This site asks a binder to cover exposed aromatic and aliphatic side chains while accommodating the acidic residues around them. The target is a PIN domain-containing protein from a Micrarchaeota archaeon, possibly just one domain of it, and the binder is a nanobody. Nothing here is measured in a lab: every structure and every effect is a computed prediction.

Target sequence: MYFLDTYAMIEYLRGNRKAEKIIENGDFCTSDYQLMELYYISLREQGENRAEEYFEAFAIAKVSIPERTLKNAMKMRLEFQNKGKNISYVDAIGYAYSLENGMEFVTGDAAFAGLGNVENISR

Starting nanobody: EVQLVESGGGLVQTGGSLRLSCTASGSLSLFIIIGWYRQVPGTQYELVAGISSAGRTKYEDSVKGRFTISRDNAKNTLYLQMNSLKPEDTGMYYCAGLEKRGVPLSWGQGTQVTVSS

Backbone model:
Amino acid sequence: MYFLDTYAMIEYLRGNRKAEKIIENGDFCTSDYQLMELYYISLREQGENRAEEYFEAFAIAKVSIPERTLKNAMKMRLEFQNKGKNISYVDAIGYAYSLENGMEFVTGDAAFAGLGNVENISR
Amino acid sequence: EVQLVESGGGLVQTGGSLRLSCTASGSLSLFIIIGWYRQVPGTQYELVAGISSAGRTKYEDSVKGRFTISRDNAKNTLYLQMNSLKPEDTGMYYCAGLEKRGVPLSWGQGTQVTVSS
Repeated sequence: MYFLDTYAMIEYLRGNRKAEKIIENGDFCTSDYQLMELYYISLREQGENRAEEYFEAFAIAKVSIPERTLKNAMKMRLEFQNKGKNISYVDAIGYAYSLENGMEFVTGDAAFAGLGNVENISR
Repeated sequence: EVQLVESGGGLVQTGGSLRLSCTASGSLSLFIIIGWYRQVPGTQYELVAGISSAGRTKYEDSVKGRFTISRDNAKNTLYLQMNSLKPEDTGMYYCAGLEKRGVPLSWGQGTQVTVSS
């Protein structure tokens, strides 16, 4: 089971073969927080019509994030910062949810390098 | 492109049941996720239920325990069993799916569900 960060969804939309393989069985999810970022990036770069299409395409795999997961994500973000790594709020949420649910967190961010349950797609 | 055709909508009383069907022109296995959206005219689409090619199901909170999504690959048909219907369930129901490398979603034409009080 994979949790897609925003970069993973964008790379899928760009035709990245590694991203396509990860989602090919439909065994993936994401959240409103990642979808919010996807919508913003798509709106900025390609306009409202395209942003709506991309949002709809991934909203079919949306999961709800529990309040306790949001709090845990912020604790984890602080832990990363204390180690000199600055991750976004949204990445922290996706990572925390992935850990709590035994999922692989799919990202391209080097801040997650060497961590368990992380699938890196930046190549 | 795989075409999707919905059927089974209609008028039903509060507390009643309907079963929606969505037939694909090709194999349902071409979809990595397929599901049901609904819309009241002039509003945004709302995901109702989805099922992945691996069989994992997902439901919108307001329909959990009342609606059941299923598929029959031999018949190339996706189903939505809707029980304990409420007036708030009224809307146009669309079958929609994400194909491999298929963005935007493939959409059907919709089937109307009307729940009277």

Numbering is sequential along each chain, not by an antibody scheme. At the start, the binder's CDR1 covers target I23, F28 and I60, CDR2 meets the target loop around D27, and CDR3 lies along target E53 to A57. Each candidate is made from, and compared with, the best design so far, which I call the parent sequence.

The first candidate carries L98->I and R101->Y in CDR3. Seemingly, its predicted affinity is far lower than that of the parent sequence. Binder L98 only grazes target Y12, F28 and A57, and R101 grazes target Y12 and E20. The candidate cannot be placed reliably on the target, and such light contacts do not explain so large a loss.

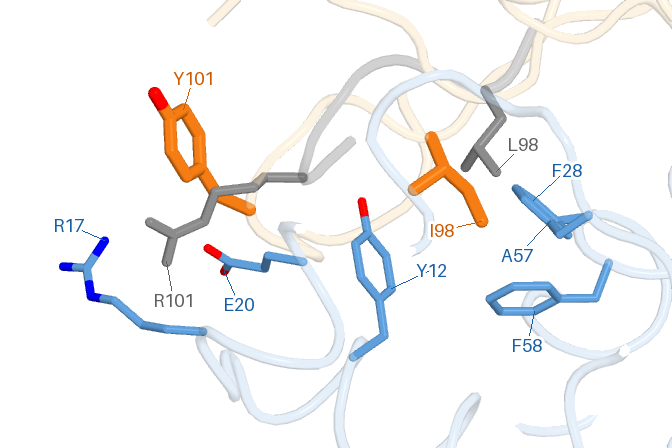
L98->I and R101->Y near target Y12, E20, F28 and A57, with old side chains gray, new ones orange and target residues blue. Here and below, any dashes link polar atoms that lie close in one sampled model; the discussion ignores those that don't recur across predictions.

For R56->L in CDR2 with P104->N in CDR3, the predicted binding outlook is negative. Binder R56 rests against target M1 and forms a salt bridge with target D27, whereas leucine meets target A61. Position 104 trades packing on target E53 for a hydrogen bond to target R50. The binder shifts and loses its hydrogen bonds to target N25. Removing the charge pair plausibly contributes.

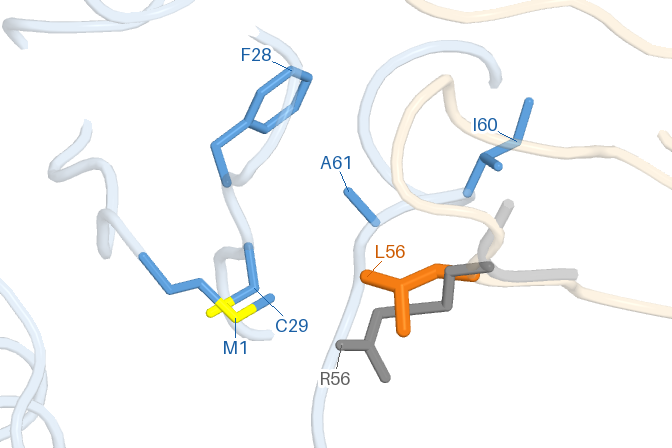
R56->L near target M1, F28 and A61, with the parent laid onto the new pose.

The binder is next changed by G35->S in CDR1 and L105->F in CDR3. What follows for modelled binding is impairment. Serine finds no stable partner where glycine brushed target I60, and phenylalanine lies against target E53 and A57 instead of E56 and A57. The binder moves, separating its I32 from target F28 and its L47 from target I60, which may be the cost.

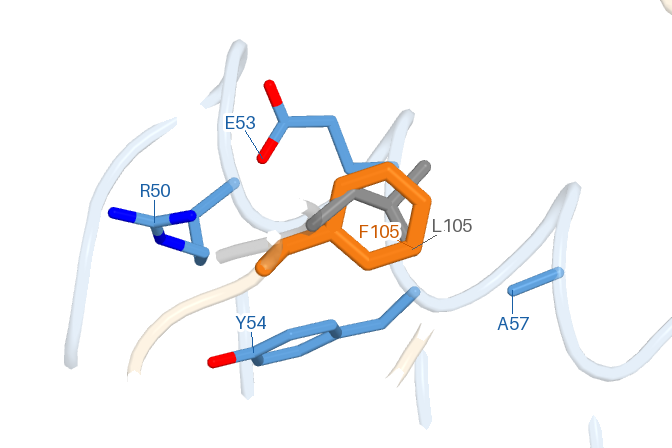
L105->F near target E53, Y54 and A57, with the parent laid onto the new pose.

As long as E99->W and G102->D are included in CDR3, the binder is expected to underperform the parent sequence. Both original residues skim target Y12, and tryptophan does no more despite its size. Aspartate reaches target R14, but the pose changes and CDR2 lets go of target N25 and G26. The large ring apparently buys little burial.

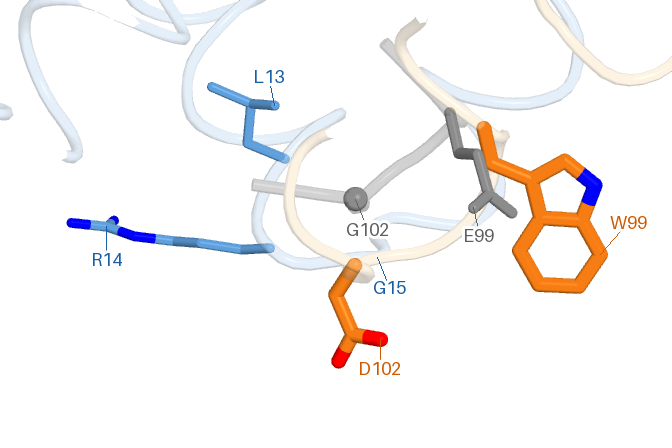
G102->D and E99->W with target L13, R14 and G15, the parent laid onto the new pose.

With R56->P in CDR2 and P104->L in CDR3, computed affinity seems lower than the parent's. Proline still touches target D27 but cannot form the salt bridge, and the contact with target M1 goes. Leucine at 104 loses target E53 and gains no steady partner. Either loss could matter.

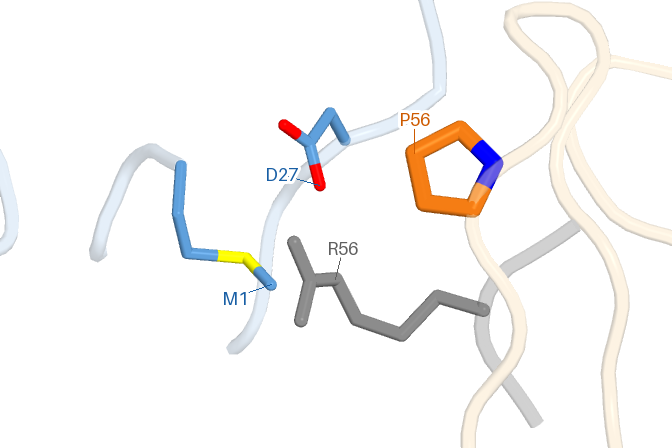
R56->P beside target M1 and D27.

For I33->A in CDR1 with L105->V in CDR3, the predicted outlook is strongly negative. In the parent, I33 covers target F28 and I60, while L105 sits against target E56 and A57. No dependable pose emerges for the candidate. Both replacements shorten a nonpolar side chain, so lost burial is a reasonable guess, though their shares cannot be separated.

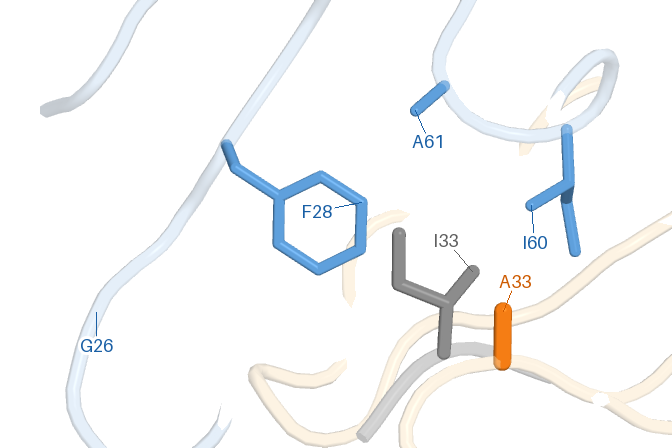
I33->A near target F28, I60 and A61.

The next candidate combines R56->Y in CDR2 with L105->V in CDR3. What follows is a large impairment of predicted binding. Tyrosine cannot supply the positive charge that arginine offers target D27, and valine has less reach toward target E56 and A57. The placement is too uncertain to describe new contacts, and the shared valine has not been tested alone.

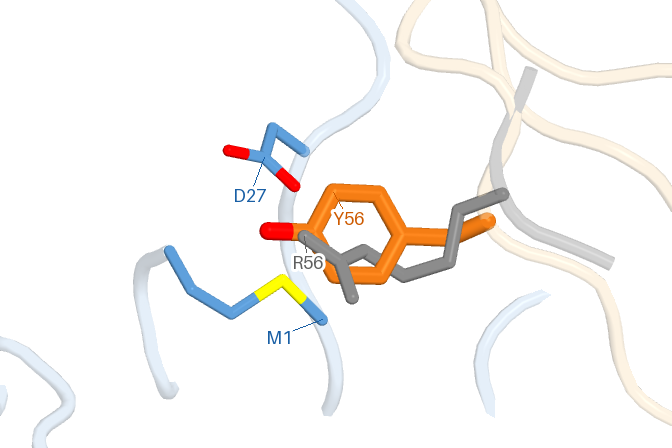
R56->Y beside target M1 and D27, with the candidate laid onto the parent's pose.

With I33->V in CDR1 and L98->E in CDR3 included, the binder is predicted to fall far short of the parent sequence. Again there is no trustworthy pose. Valine trims the side chain covering target F28 and I60, and glutamate puts a charge near target Y12, F28 and A57, where shedding its water would probably be costly.

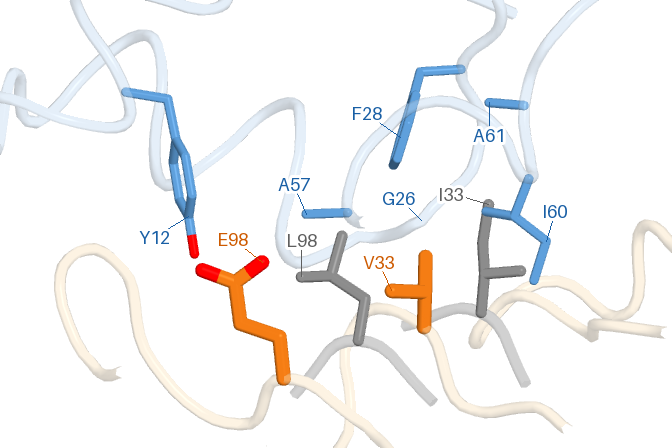
I33->V and L98->E near target Y12, F28, A57 and I60.

The candidate with I32->L in CDR1 and S52->V in CDR2 appears to have higher predicted affinity than the parent. Leucine keeps target I23, E24 and F28 and adds Y12. Position 52 leaves target G26 for F28 and A61. Binder I33 also gains target A57 and F58, while the hydrogen bonds to target N25 disappear. Broader nonpolar coverage seems to outweigh that loss. Both replacements enter the parent sequence.

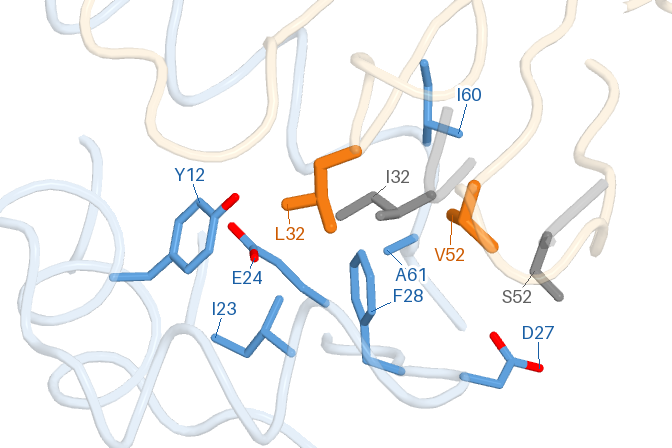
I32->L and S52->V among target Y12, I23, F28 and A61.

For P104->T with L105->V in CDR3, the modelled binding outlook is positive. In the current parent, proline only brushes target R50 and E53, whereas threonine settles against that arginine. Valine keeps target E53 and gives up A57. Valine at 105 is thus acceptable in this setting, despite appearing in two earlier large losses, perhaps because its neighbor now makes a firmer contact. Both replacements are carried forward.

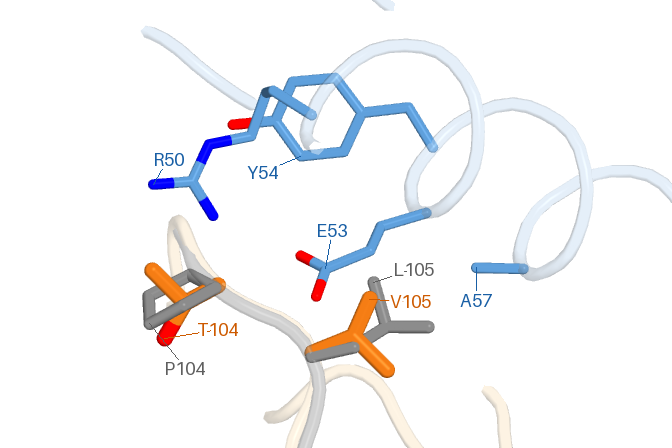
P104->T and L105->V near target R50, E53 and A57.

CDR3 is then changed by E99->L and R101->G. What follows is no net effect on predicted binding. Position 99 still only skims target Y12. Glycine loses the arginine's salt bridge to target E20 but keeps the backbone hydrogen bonds to target Y12 and E24, and binder L47 picks up target A59. The backbone at 101 may matter more than the charge. The parent sequence stays as it is.

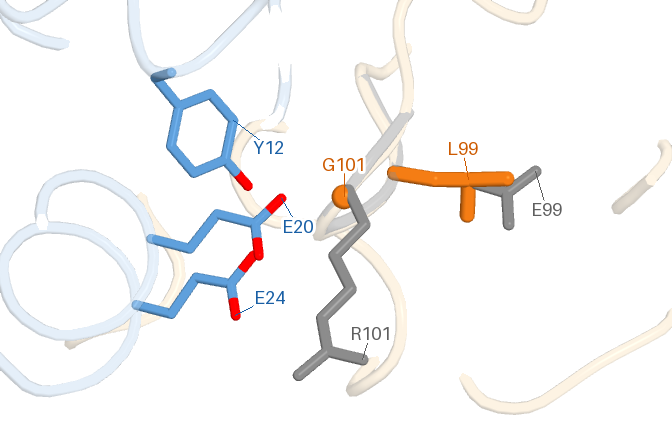
R101->G and E99->L near target Y12, E20 and E24.

As long as it carries I34->W in CDR1 and V103->P in CDR3, the binder is expected to trail the parent. Tryptophan, like isoleucine, hardly reaches target I60. Proline retains the backbone hydrogen bond to target Y54 and adds packing there, but binder R101 loses its salt bridge to target E20. Since that bridge seemed dispensable in the previous candidate, the contacts do not clearly explain this result.

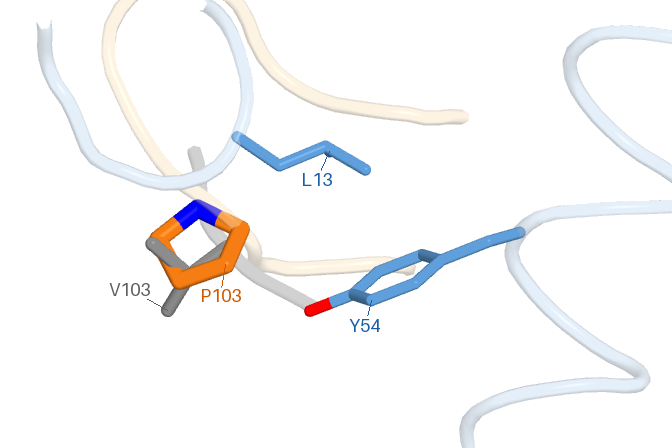
V103->P beside target L13 and Y54.

Seemingly, V52->Y in CDR2 with K100->H in CDR3 gives lower computed affinity than the parent has. Valine fits against target F28, I60 and A61. Tyrosine instead lies on target M1, D27 and F28, hydrogen bonding to the backbone of the last. Histidine turns packing on target E24 into a hydrogen bond. The binder shifts, possibly to accommodate the tyrosine, pulling its L32 off target Y12 and its I33 off target F28 and A57.

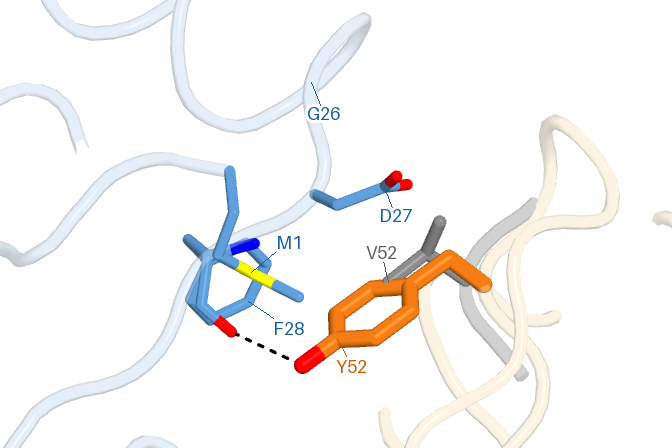
V52->Y near target M1, D27 and F28, with the parent laid onto the new pose.

For G35->Y in CDR1 with V105->N in CDR3, the predicted outlook is negative. Tyrosine reaches target E56, A57 and I60, where glycine made only glancing contact, but asparagine loses the valine's hold on target E53. Binder V52 also leaves target A61, R56 leaves target M1, and V103 loses its hydrogen bond to target Y54. Added bulk at 35 may come at the expense of the fit elsewhere.

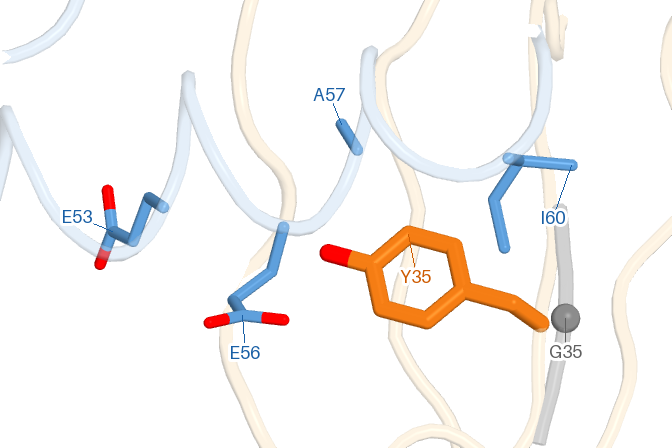
G35->Y near target E56, A57 and I60.

The binder is changed by I33->L in CDR1 and K58->N in CDR2. What follows for predicted binding is enhancement. Leucine touches the same target residues as isoleucine, namely F28, A57, F58 and I60. Asparagine keeps the lysine's hydrogen bond to the backbone of target K62 and replaces packing on target I60 with a bond to its backbone. Binder L47 gains target A59. A short amide that both donates and accepts suits exposed backbone, though leucine's shape may help too. Both replacements join the parent sequence.

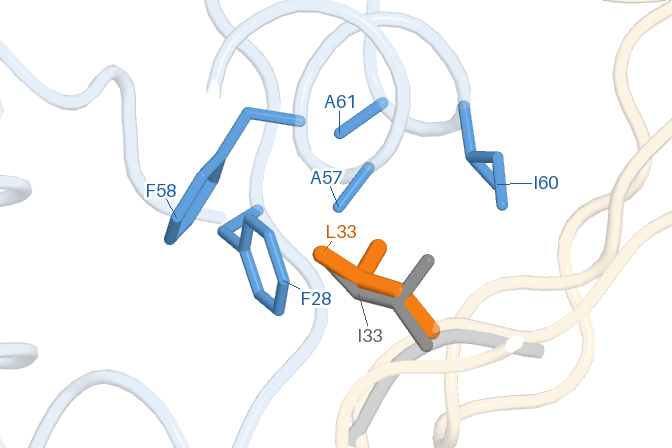
I33->L among target F28, A57, F58 and I60.

With L33->T in CDR1 and V52->N in CDR2 included, the binder is expected to underperform the parent by a wide margin. Threonine keeps target F28 and I60 and bonds to the backbone of target A57, but no longer covers target F58. Asparagine gives up target I60 and A61 while bonding to target D27 and the F28 backbone. The new hydrogen bonds apparently cannot repay the lost nonpolar packing.

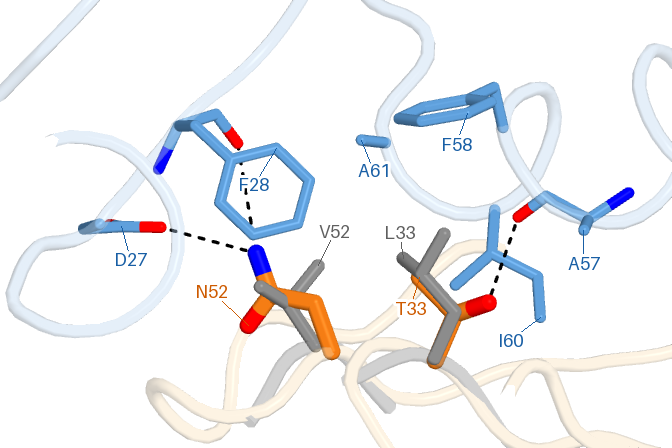
L33->T and V52->N near target D27, F28, A57 and I60.

The candidate with L32->P and G35->R, both in CDR1, seems to have far lower modelled affinity. Of the leucine's target partners Y12, I23, E24 and F28, proline retains only I23. Arginine presses on target A57 and I60, where glycine took almost no room, and binder L33 loses target A57. Uncovering the aromatic residues and pushing a charge against nonpolar surface are both plausible causes.

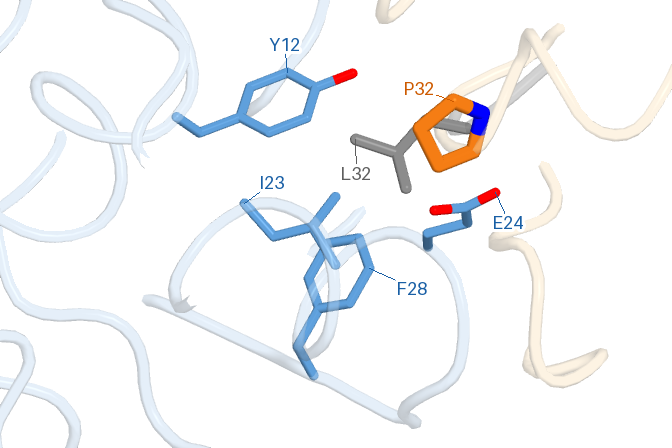
L32->P near target Y12, I23, E24 and F28.

For L33->E in CDR1 with L98->F in CDR3, the predicted binding outlook is strongly negative. Glutamate keeps target A57 and I60 and bonds to the backbone of target F58, but both it and binder V52 lose target F28. Position 98 moves from target F58 to L13 and A57. A carboxylate is probably a poor match for this hydrophobic patch, although the larger ring at 98 may also interfere.

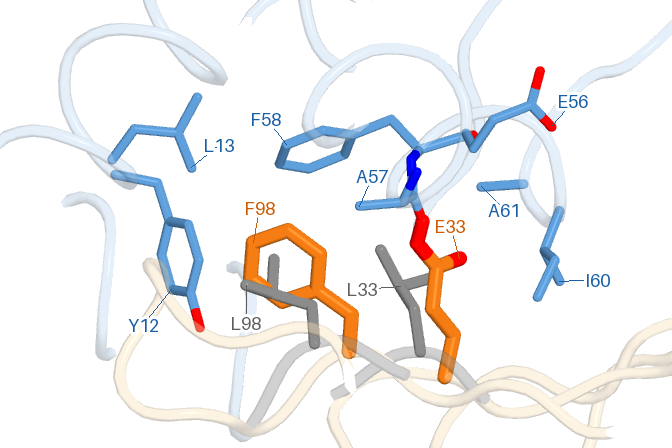
L33->E and L98->F near target L13, A57, F58 and I60.

The best design overall carries I32->L, I33->L, S52->V, K58->N, P104->T and L105->V. Its interface is modelled with confidence, and it is predicted to bind far better than the start.

Final nanobody: EVQLVESGGGLVQTGGSLRLSCTASGSLSLFLLIGWYRQVPGTQYELVAGIVSAGRTNYEDSVKGRFTISRDNAKNTLYLQMNSLKPEDTGMYYCAGLEKRGVTVSWGQGTQVTVSS

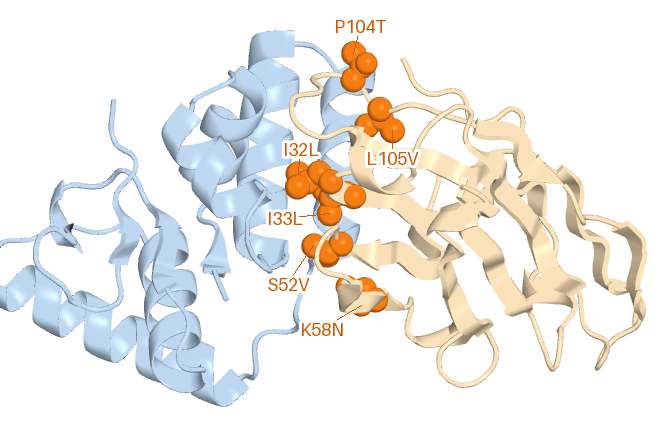
The whole final complex, with the target pale blue, the binder pale orange and side chains that differ from the start as orange spheres.

What the predictions favor is a core of medium-sized aliphatic side chains around target F28. Binder L32 spans target Y12, I23 and F28, binder L33 covers target F28, A57, F58 and I60, and binder V52 extends that cover to target A61. Framework L47 supports the patch at target A59 and I60.

Around that core, they favor specific polar partners: arginine at binder 56 for target D27, and asparagine at binder 58 for the backbone of target I60 and K62. CDR3 contributes backbone hydrogen bonds from positions 101 and 103, and does well with the compact pair T104 and V105 beside target R50 and E53.

The predictions disfavor candidates with small, polar or charged residues at binder 33, proline at 32, tyrosine or asparagine at 52, or no arginine at 56. Every candidate that replaces binder G35 or L98 also fares worse. Because all replacements come in pairs, these preferences at single positions remain inferences, but extra hydrogen bonds do not appear to make up for pulling the nonpolar core off target F28.